# Side-chain swaps in a nanobody designed against a VRR-NUC domain-containing protein

The target was a bacterial VRR-NUC domain-containing protein.

Target sequence: MPKKKKPLIPLLPEVMDFRLANDERLEKKIQSDIMKYLKSVPYSSFAKIAQGPWSKDGVSDIVGCFYGRSVVMEVKRKTTEPTALQATYLNDNVKARGFSAVVRSVPDAKEVIRRIWFQIRNEI

Starting nanobody, numbered sequentially along the chain: EVQLVESGGGLVQAGDSLRLSCTASGRISSFADMAWFRQAPGKEREFVSVISLSDGSTDYADSVRGRFSISADSAKNTVYLQMNSLKPEDTAVYYCAVDLFGTLKERQSEELANHWGQGTQVTVSS

In silico complex, binder last:
Amino acid sequence: MPKKKKPLIPLLPEVMDFRLANDERLEKKIQSDIMKYLKSVPYSSFAKIAQGPWSKDGVSDIVGCFYGRSVVMEVKRKTTEPTALQATYLNDNVKARGFSAVVRSVPDAKEVIRRIWFQIRNEI
Amino acid sequence: EVQLVESGGGLVQAGDSLRLSCTASGRISSFADMAWFRQAPGKEREFVSVISLSDGSTDYADSVRGRFSISADSAKNTVYLQMNSLKPEDTAVYYCAVDLFGTLKERQSEELANHWGQGTQVTVSS
Repeated sequence: MPKKKKPLIPLLPEVMDFRLANDERLEKKIQSDIMKYLKSVPYSSFAKIAQGPWSKDGVSDIVGCFYGRSVVMEVKRKTTEPTALQATYLNDNVKARGFSAVVRSVPDAKEVIRRIWFQIRNEI
Repeated sequence: EVQLVESGGGLVQAGDSLRLSCTASGRISSFADMAWFRQAPGKEREFVSVISLSDGSTDYADSVRGRFSISADSAKNTVYLQMNSLKPEDTAVYYCAVDLFGTLKERQSEELANHWGQGTQVTVSS
């Protein structure tokens, strides 16, 4: 008999989840190009988090800040979704009043930045 | 802080050419989009042209396509709008705008601009 699967953890509605472009490249290449874009964003500081034996499970691929607000992004290919641990991390950051997103292309990352800026532009 | 200064407007005759310049002070990201909008008397501000600094790609409003050309000189922090075959309906205040986050080319919406210039008047007489 199949073993009981862990339940999927749904993303909170505040987690941005985009598929604005059809980028079919390998996830590592998509992530590299997203980081190149994010490094160009003024008033921000982003870092790629290497997943290794010493890293905490579920931490998003990209973490940083934009105008002092926490921003975390999970990089996925167009047909894949965050794991339960990744979804928990994204949801927890939103509960802490940060911004969380799933991005699958550079246009997705641009949209994340645009939506955050629109939300905060009257405060900054 | 980014500030934009337009120049090159003036009074010309129909059929003439004119070149607008927009110089940015301050730091402009290599992923920024820069654009021209215009507002004729009694009309809403409308998109004219955009260039993405990341790859040099451009787009134009249908009313100016084939007559206007946008370009950038990153060494001078300057964007140009070459306007050829000018018509009286091109009469407007032309505004330079920048989107520091690189989303304006896809959306062509003025609400995406982070900074605006003061505008430069172009008047085309018959």

All structures and outcomes came from computational prediction, and none was measured.

## Round 1: T to N at position 103, N to Y at position 114

In the binder's CDR3 loop, T103 lay against target K110 and R114, while N114 grazed target W117. Swapping both was predicted to impair binding severely. The variant could not be placed reliably on the target, leaving the cause and each swap's share unclear. The starting design remained the baseline.

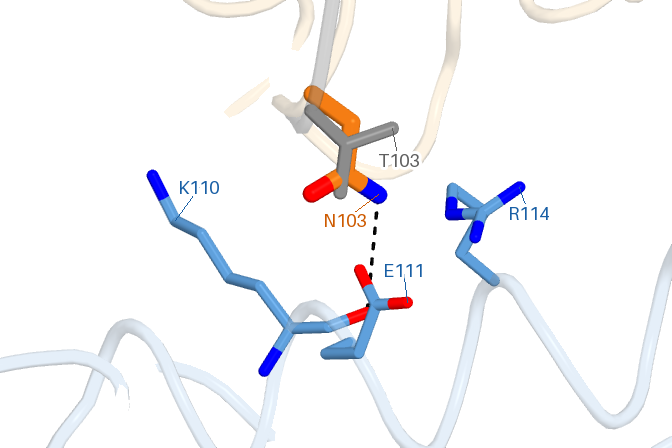
T to N at position 103, with the old side chain gray, the new one orange, and target K110, E111 and R114 blue. Dashes in these pictures mark polar contacts in a single prediction; the description keeps to bonds found in a majority of the models.

## Round 2: F to L at position 101

Binder F101, in CDR3, sat among target V41, P42, F66, I113 and W117 and made a backbone hydrogen bond to target Y37. Leucine brought a large predicted loss and was dropped. No dependable bound arrangement emerged. The smaller side chain probably filled this hydrophobic pocket less well than the flat ring.

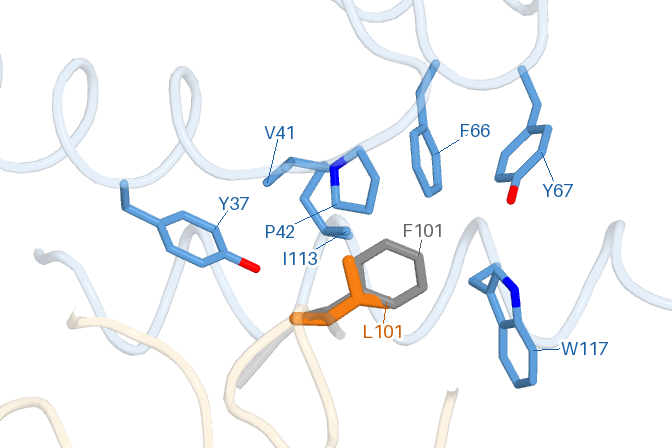
F to L at position 101, among target residues including F66, I113 and W117.

## Round 3: S to P at position 29

In CDR1, binder S29 hydrogen-bonded to the backbone and side chain of target S40. Proline was predicted to improve binding and entered the baseline. It gave up those bonds and rested against target P42. Its ring may have steadied the loop while presenting a nonpolar surface to the target's own proline.

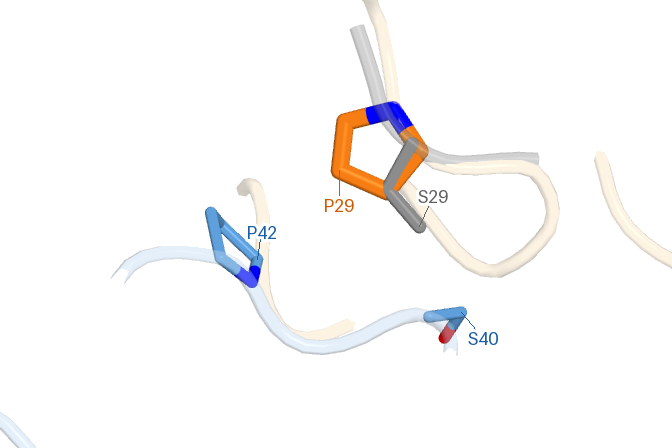
S to P at position 29, beside target S40 and P42.

## Round 4: S to K at position 30

Binder S30, also in CDR1, only brushed target S40. Lysine was predicted to be harmless but no improvement, so the baseline kept serine. K30 found no lasting partner on the target, suggesting that this position contributed little.

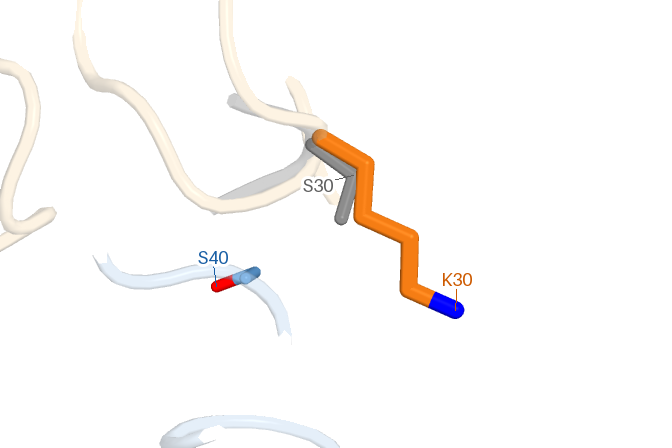
S to K at position 30, with target S40.

## Round 5: F to Y at position 31, R to H at position 107

Binder F31, in CDR1, lay on the helical target residues K36, Y37 and S40. Binder R107, in CDR3, formed a salt bridge with target E111 but sat near the likewise positive target R114. Together the swaps gave a predicted gain, and both were carried forward.

Y31 stayed against target Y37 and S40, while H107 hydrogen-bonded to target E111 and leaned on R114. Histidine, being mostly neutral, plausibly eased charge repulsion while retaining a polar link. Neither swap was tested alone, so the credit could not be assigned.

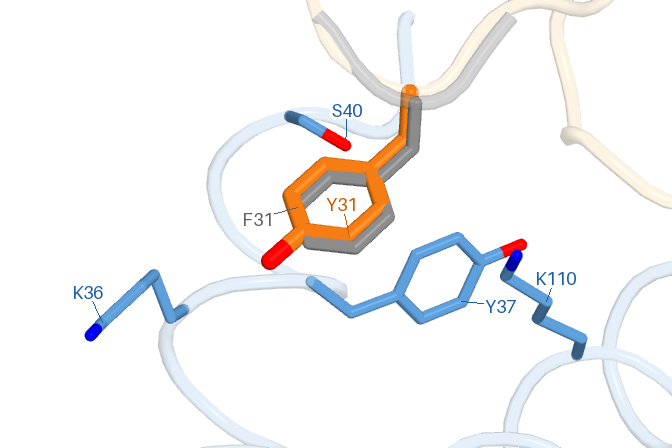
F to Y at position 31, with target K36, Y37, S40 and K110.

## Round 6: Y to L at position 31

The ring of binder Y31 contacted target Y37 and S40. Leucine was expected to hurt badly, and tyrosine stayed. The complex became too uncertain for contacts to be read, though a branched side chain may have fitted the helix surface poorly.

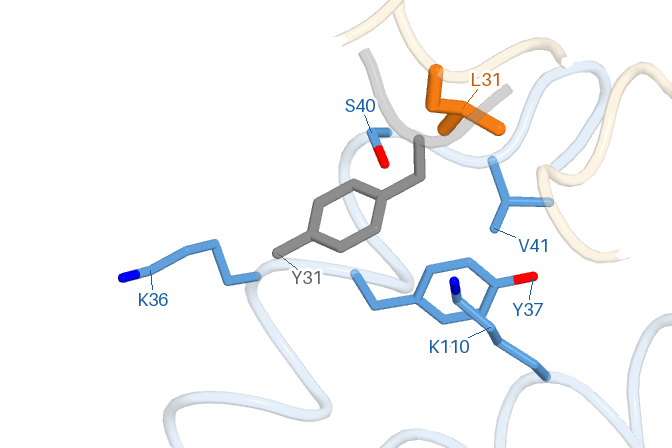
Y to L at position 31, near target K36, Y37, S40 and V41.

## Round 7: P to Q at position 29

Binder P29 rested on target P42. The swap to glutamine was predicted to be harmful and was not kept. Q29 touched both S40 and P42 of the target, so the loss perhaps reflected greater flexibility in the side chain and loop.

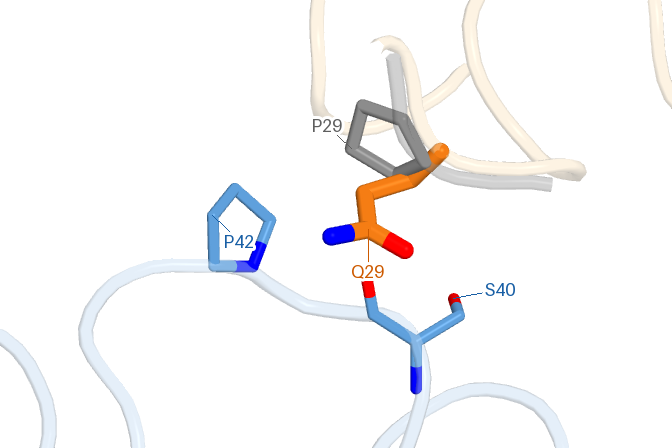
P to Q at position 29, beside target S40 and P42.

## Round 8: N to Y at position 114

Binder N114 made only glancing contact with target W117. Tyrosine, this time alone, was predicted to impair binding, and the baseline stood. Y114 lay against target W117 and hydrogen-bonded to target Y67. These seemingly favorable contacts did not explain the loss.

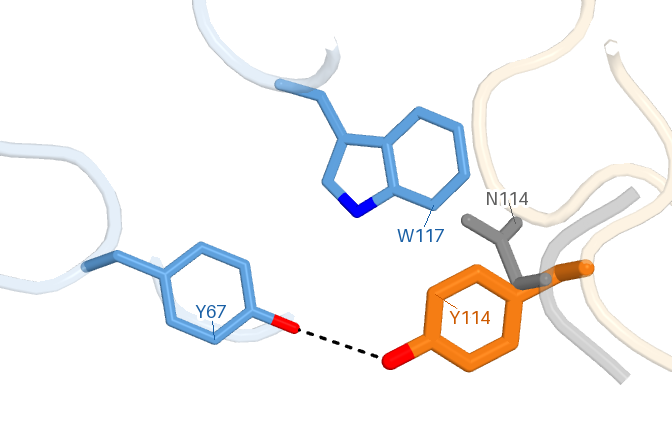
N to Y at position 114, with target Y67 and W117.

## Round 9: P to S at position 29

This swap returned binder P29, which touched target P42, to the starting serine. The result was a predicted loss, so proline remained. S29 regained a hydrogen bond to target S40, but as in round 3, that bond appeared to be worth less than proline's rigid ring.

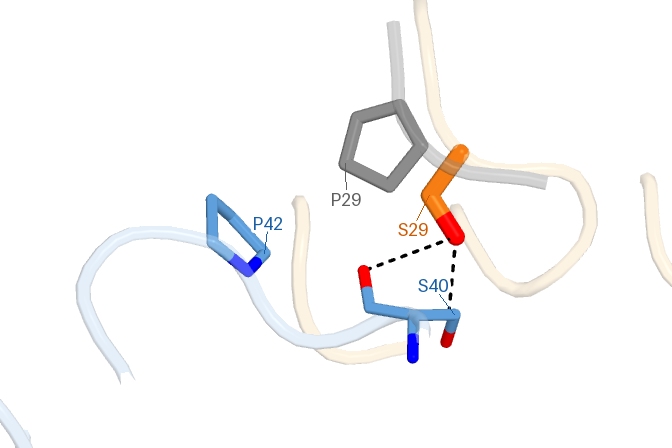
P to S at position 29, next to target S40 and P42.

## Round 10: Y to V at position 31

Binder Y31 lay across target Y37 and S40. Valine was predicted to be very harmful and was discarded. It touched the same residues, and binder N114 even settled against target W117, so the contacts alone did not account for the outcome. A short, branched group was possibly a poor substitute for a broad aromatic face.

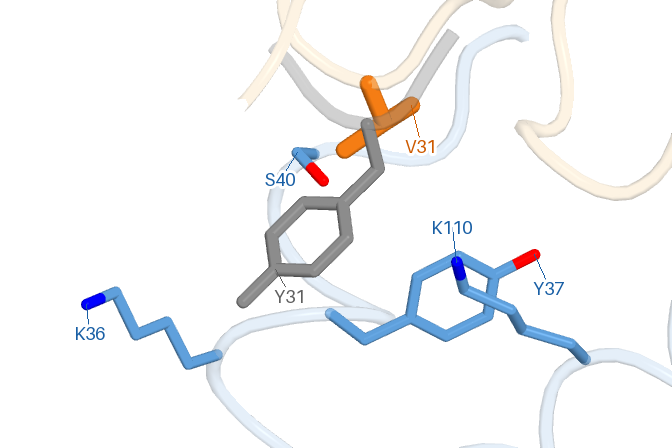
Y to V at position 31, with target K36, Y37, S40 and K110.

## Round 11: H to G at position 107

Binder H107 hydrogen-bonded to target E111 and pressed against target R114. Removing its side chain was expected to hurt, and histidine was retained. Glycine made no persistent target contact, suggesting that histidine did more than relieve repulsion, although a looser backbone could also have mattered.

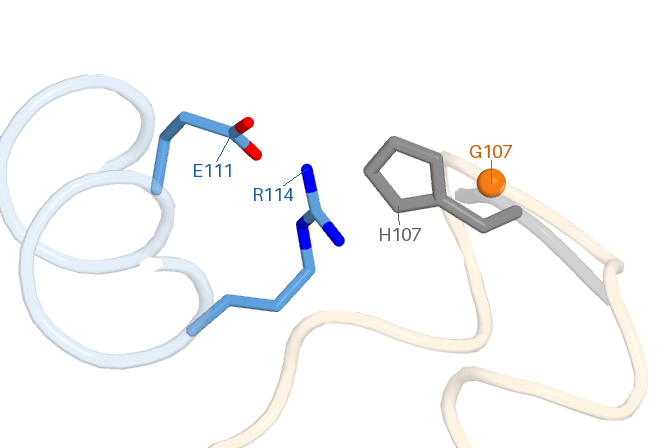
H to G at position 107, beside target E111 and R114.

## Round 12: Y to G at position 31

This swap removed the ring that binder Y31 held against target Y37 and S40. It was predicted to impair binding, and the baseline was unchanged. G31 merely skimmed target S40. The loss was milder than with leucine or valine, so an ill-fitting side chain may have cost more here than an absent one.

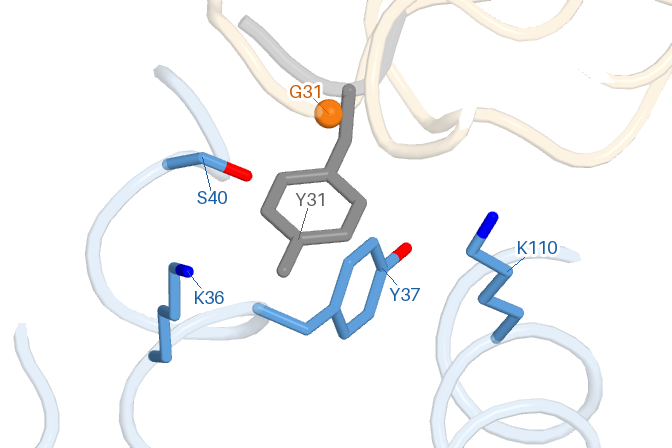
Y to G at position 31, near target K36, Y37, S40 and K110.

## Round 13: F to W at position 101

Binder F101 occupied the pocket formed by target V41, P42, F66, I113 and W117. A large predicted loss followed the swap to tryptophan, which was rejected. W101 kept those contacts and the backbone hydrogen bond to target Y37, and also reached target Y67, so no missing contact explained the result. Taken with the leucine result, this suggested a pocket closely matched to phenylalanine in size and shape.

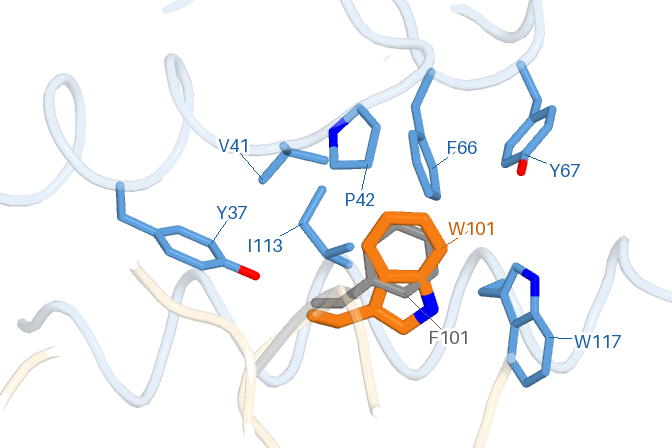
F to W at position 101, among target residues including F66, Y67 and W117.

## Round 14: P to G at position 29

The ring of binder P29 met target P42. Glycine was expected to hurt and was not adopted. It had no stable hold on the target. Serine, glutamine and glycine all allow more backbone freedom than proline, and all fell short of it, consistent with a benefit from restraining CDR1.

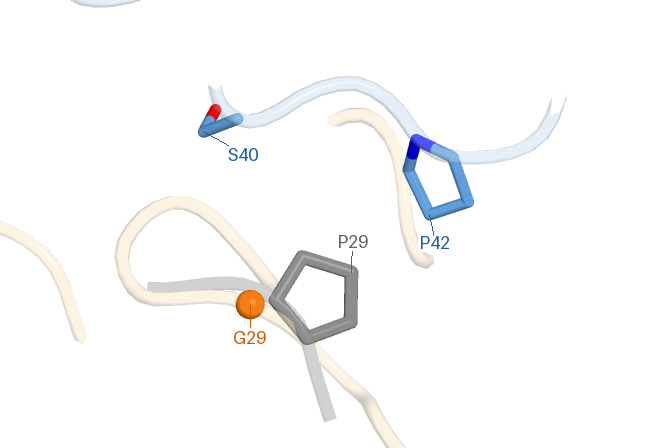
P to G at position 29, with target S40 and P42.

## Round 15: L to D at position 112

Binder L112, in CDR3, lay against target R114 and F118. Aspartate was predicted to be helpful and joined the baseline.

D112 lost the contact with target F118 but stayed against target R114 and formed a salt bridge with it. Elsewhere, binder E111 gained a backbone hydrogen bond to target R121, and binder N114 closed onto target W117. Pairing opposite charges probably helped, perhaps along with a better seating of this stretch of the loop.

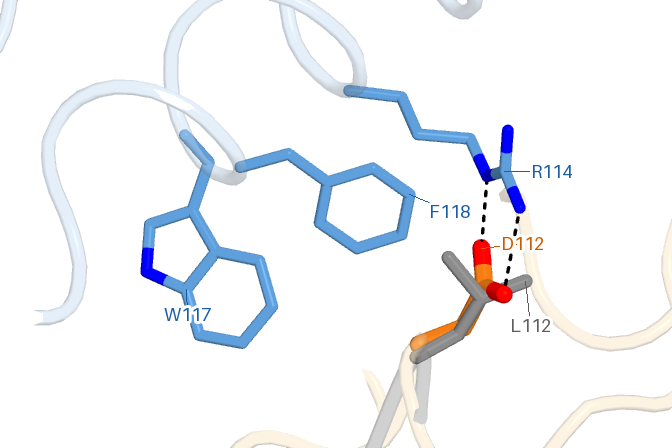
L to D at position 112, beside target R114, W117 and F118.

## Round 16: Y to R at position 31, T to L at position 103

In the new baseline, binder Y31 contacted target K36, Y37 and S40, and binder T103 contacted target K110 and R114. The pair of swaps was predicted to impair binding greatly, and neither was kept. No trustworthy placement on the target was obtained. Arginine might have been repelled by target K36, or leucine might have been too bulky for threonine's place, but their effects could not be separated.

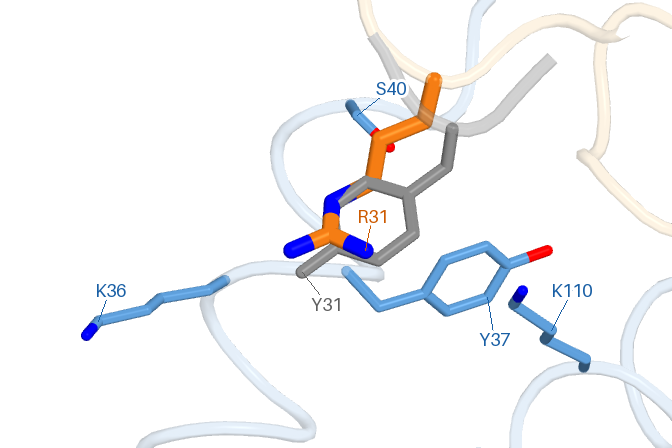
Y to R at position 31, with target K36, Y37, S40 and K110.

## The final design and what the target favored

The best design came from round 15 and carried four swaps: S to P at position 29, F to Y at position 31, R to H at position 107, and L to D at position 112. It showed a large predicted gain over the start, and its interface was modelled with confidence.

Final sequence: EVQLVESGGGLVQAGDSLRLSCTASGRIPSYADMAWFRQAPGKEREFVSVISLSDGSTDYADSVRGRFSISADSAKNTVYLQMNSLKPEDTAVYYCAVDLFGTLKEHQSEEDANHWGQGTQVTVSS

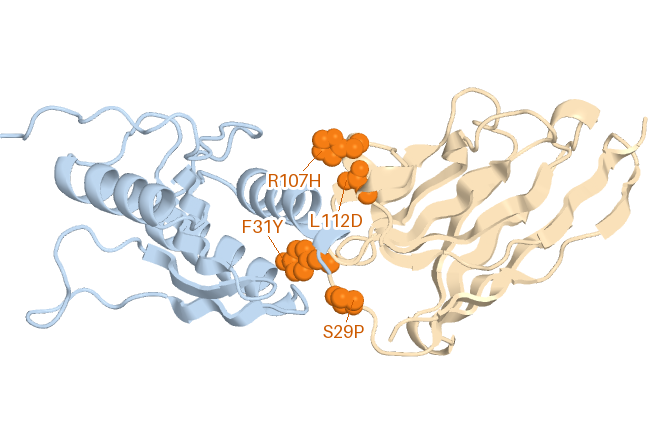
The final complex, with the target pale blue, the binder pale orange and the side chains that differ from the start as orange spheres.

The predictions favored a hydrophobic anchor flanked by partners for the target's charged helix. The anchor was phenylalanine at binder position 101, with neighboring L100 on target P42. Along the helix, they favored histidine at binder position 107, engaging target E111 and R114, and aspartate at 112, pairing with target R114. Binder G102 and T103 held target K110. Both variants that replaced T103 fared very poorly, though each included another swap. In CDR1, the preference was for rigid proline at 29 and an aromatic ring at 31, while position 30 tolerated serine or lysine.

The predictions argued against a smaller or larger anchor at binder position 101, branched aliphatic residues or glycine at 31, more flexible residues at 29, glycine at 107 and tyrosine at 114. Several swaps added contacts yet weakened predicted binding, so matching shape and charge appeared to matter more than touching more of the target.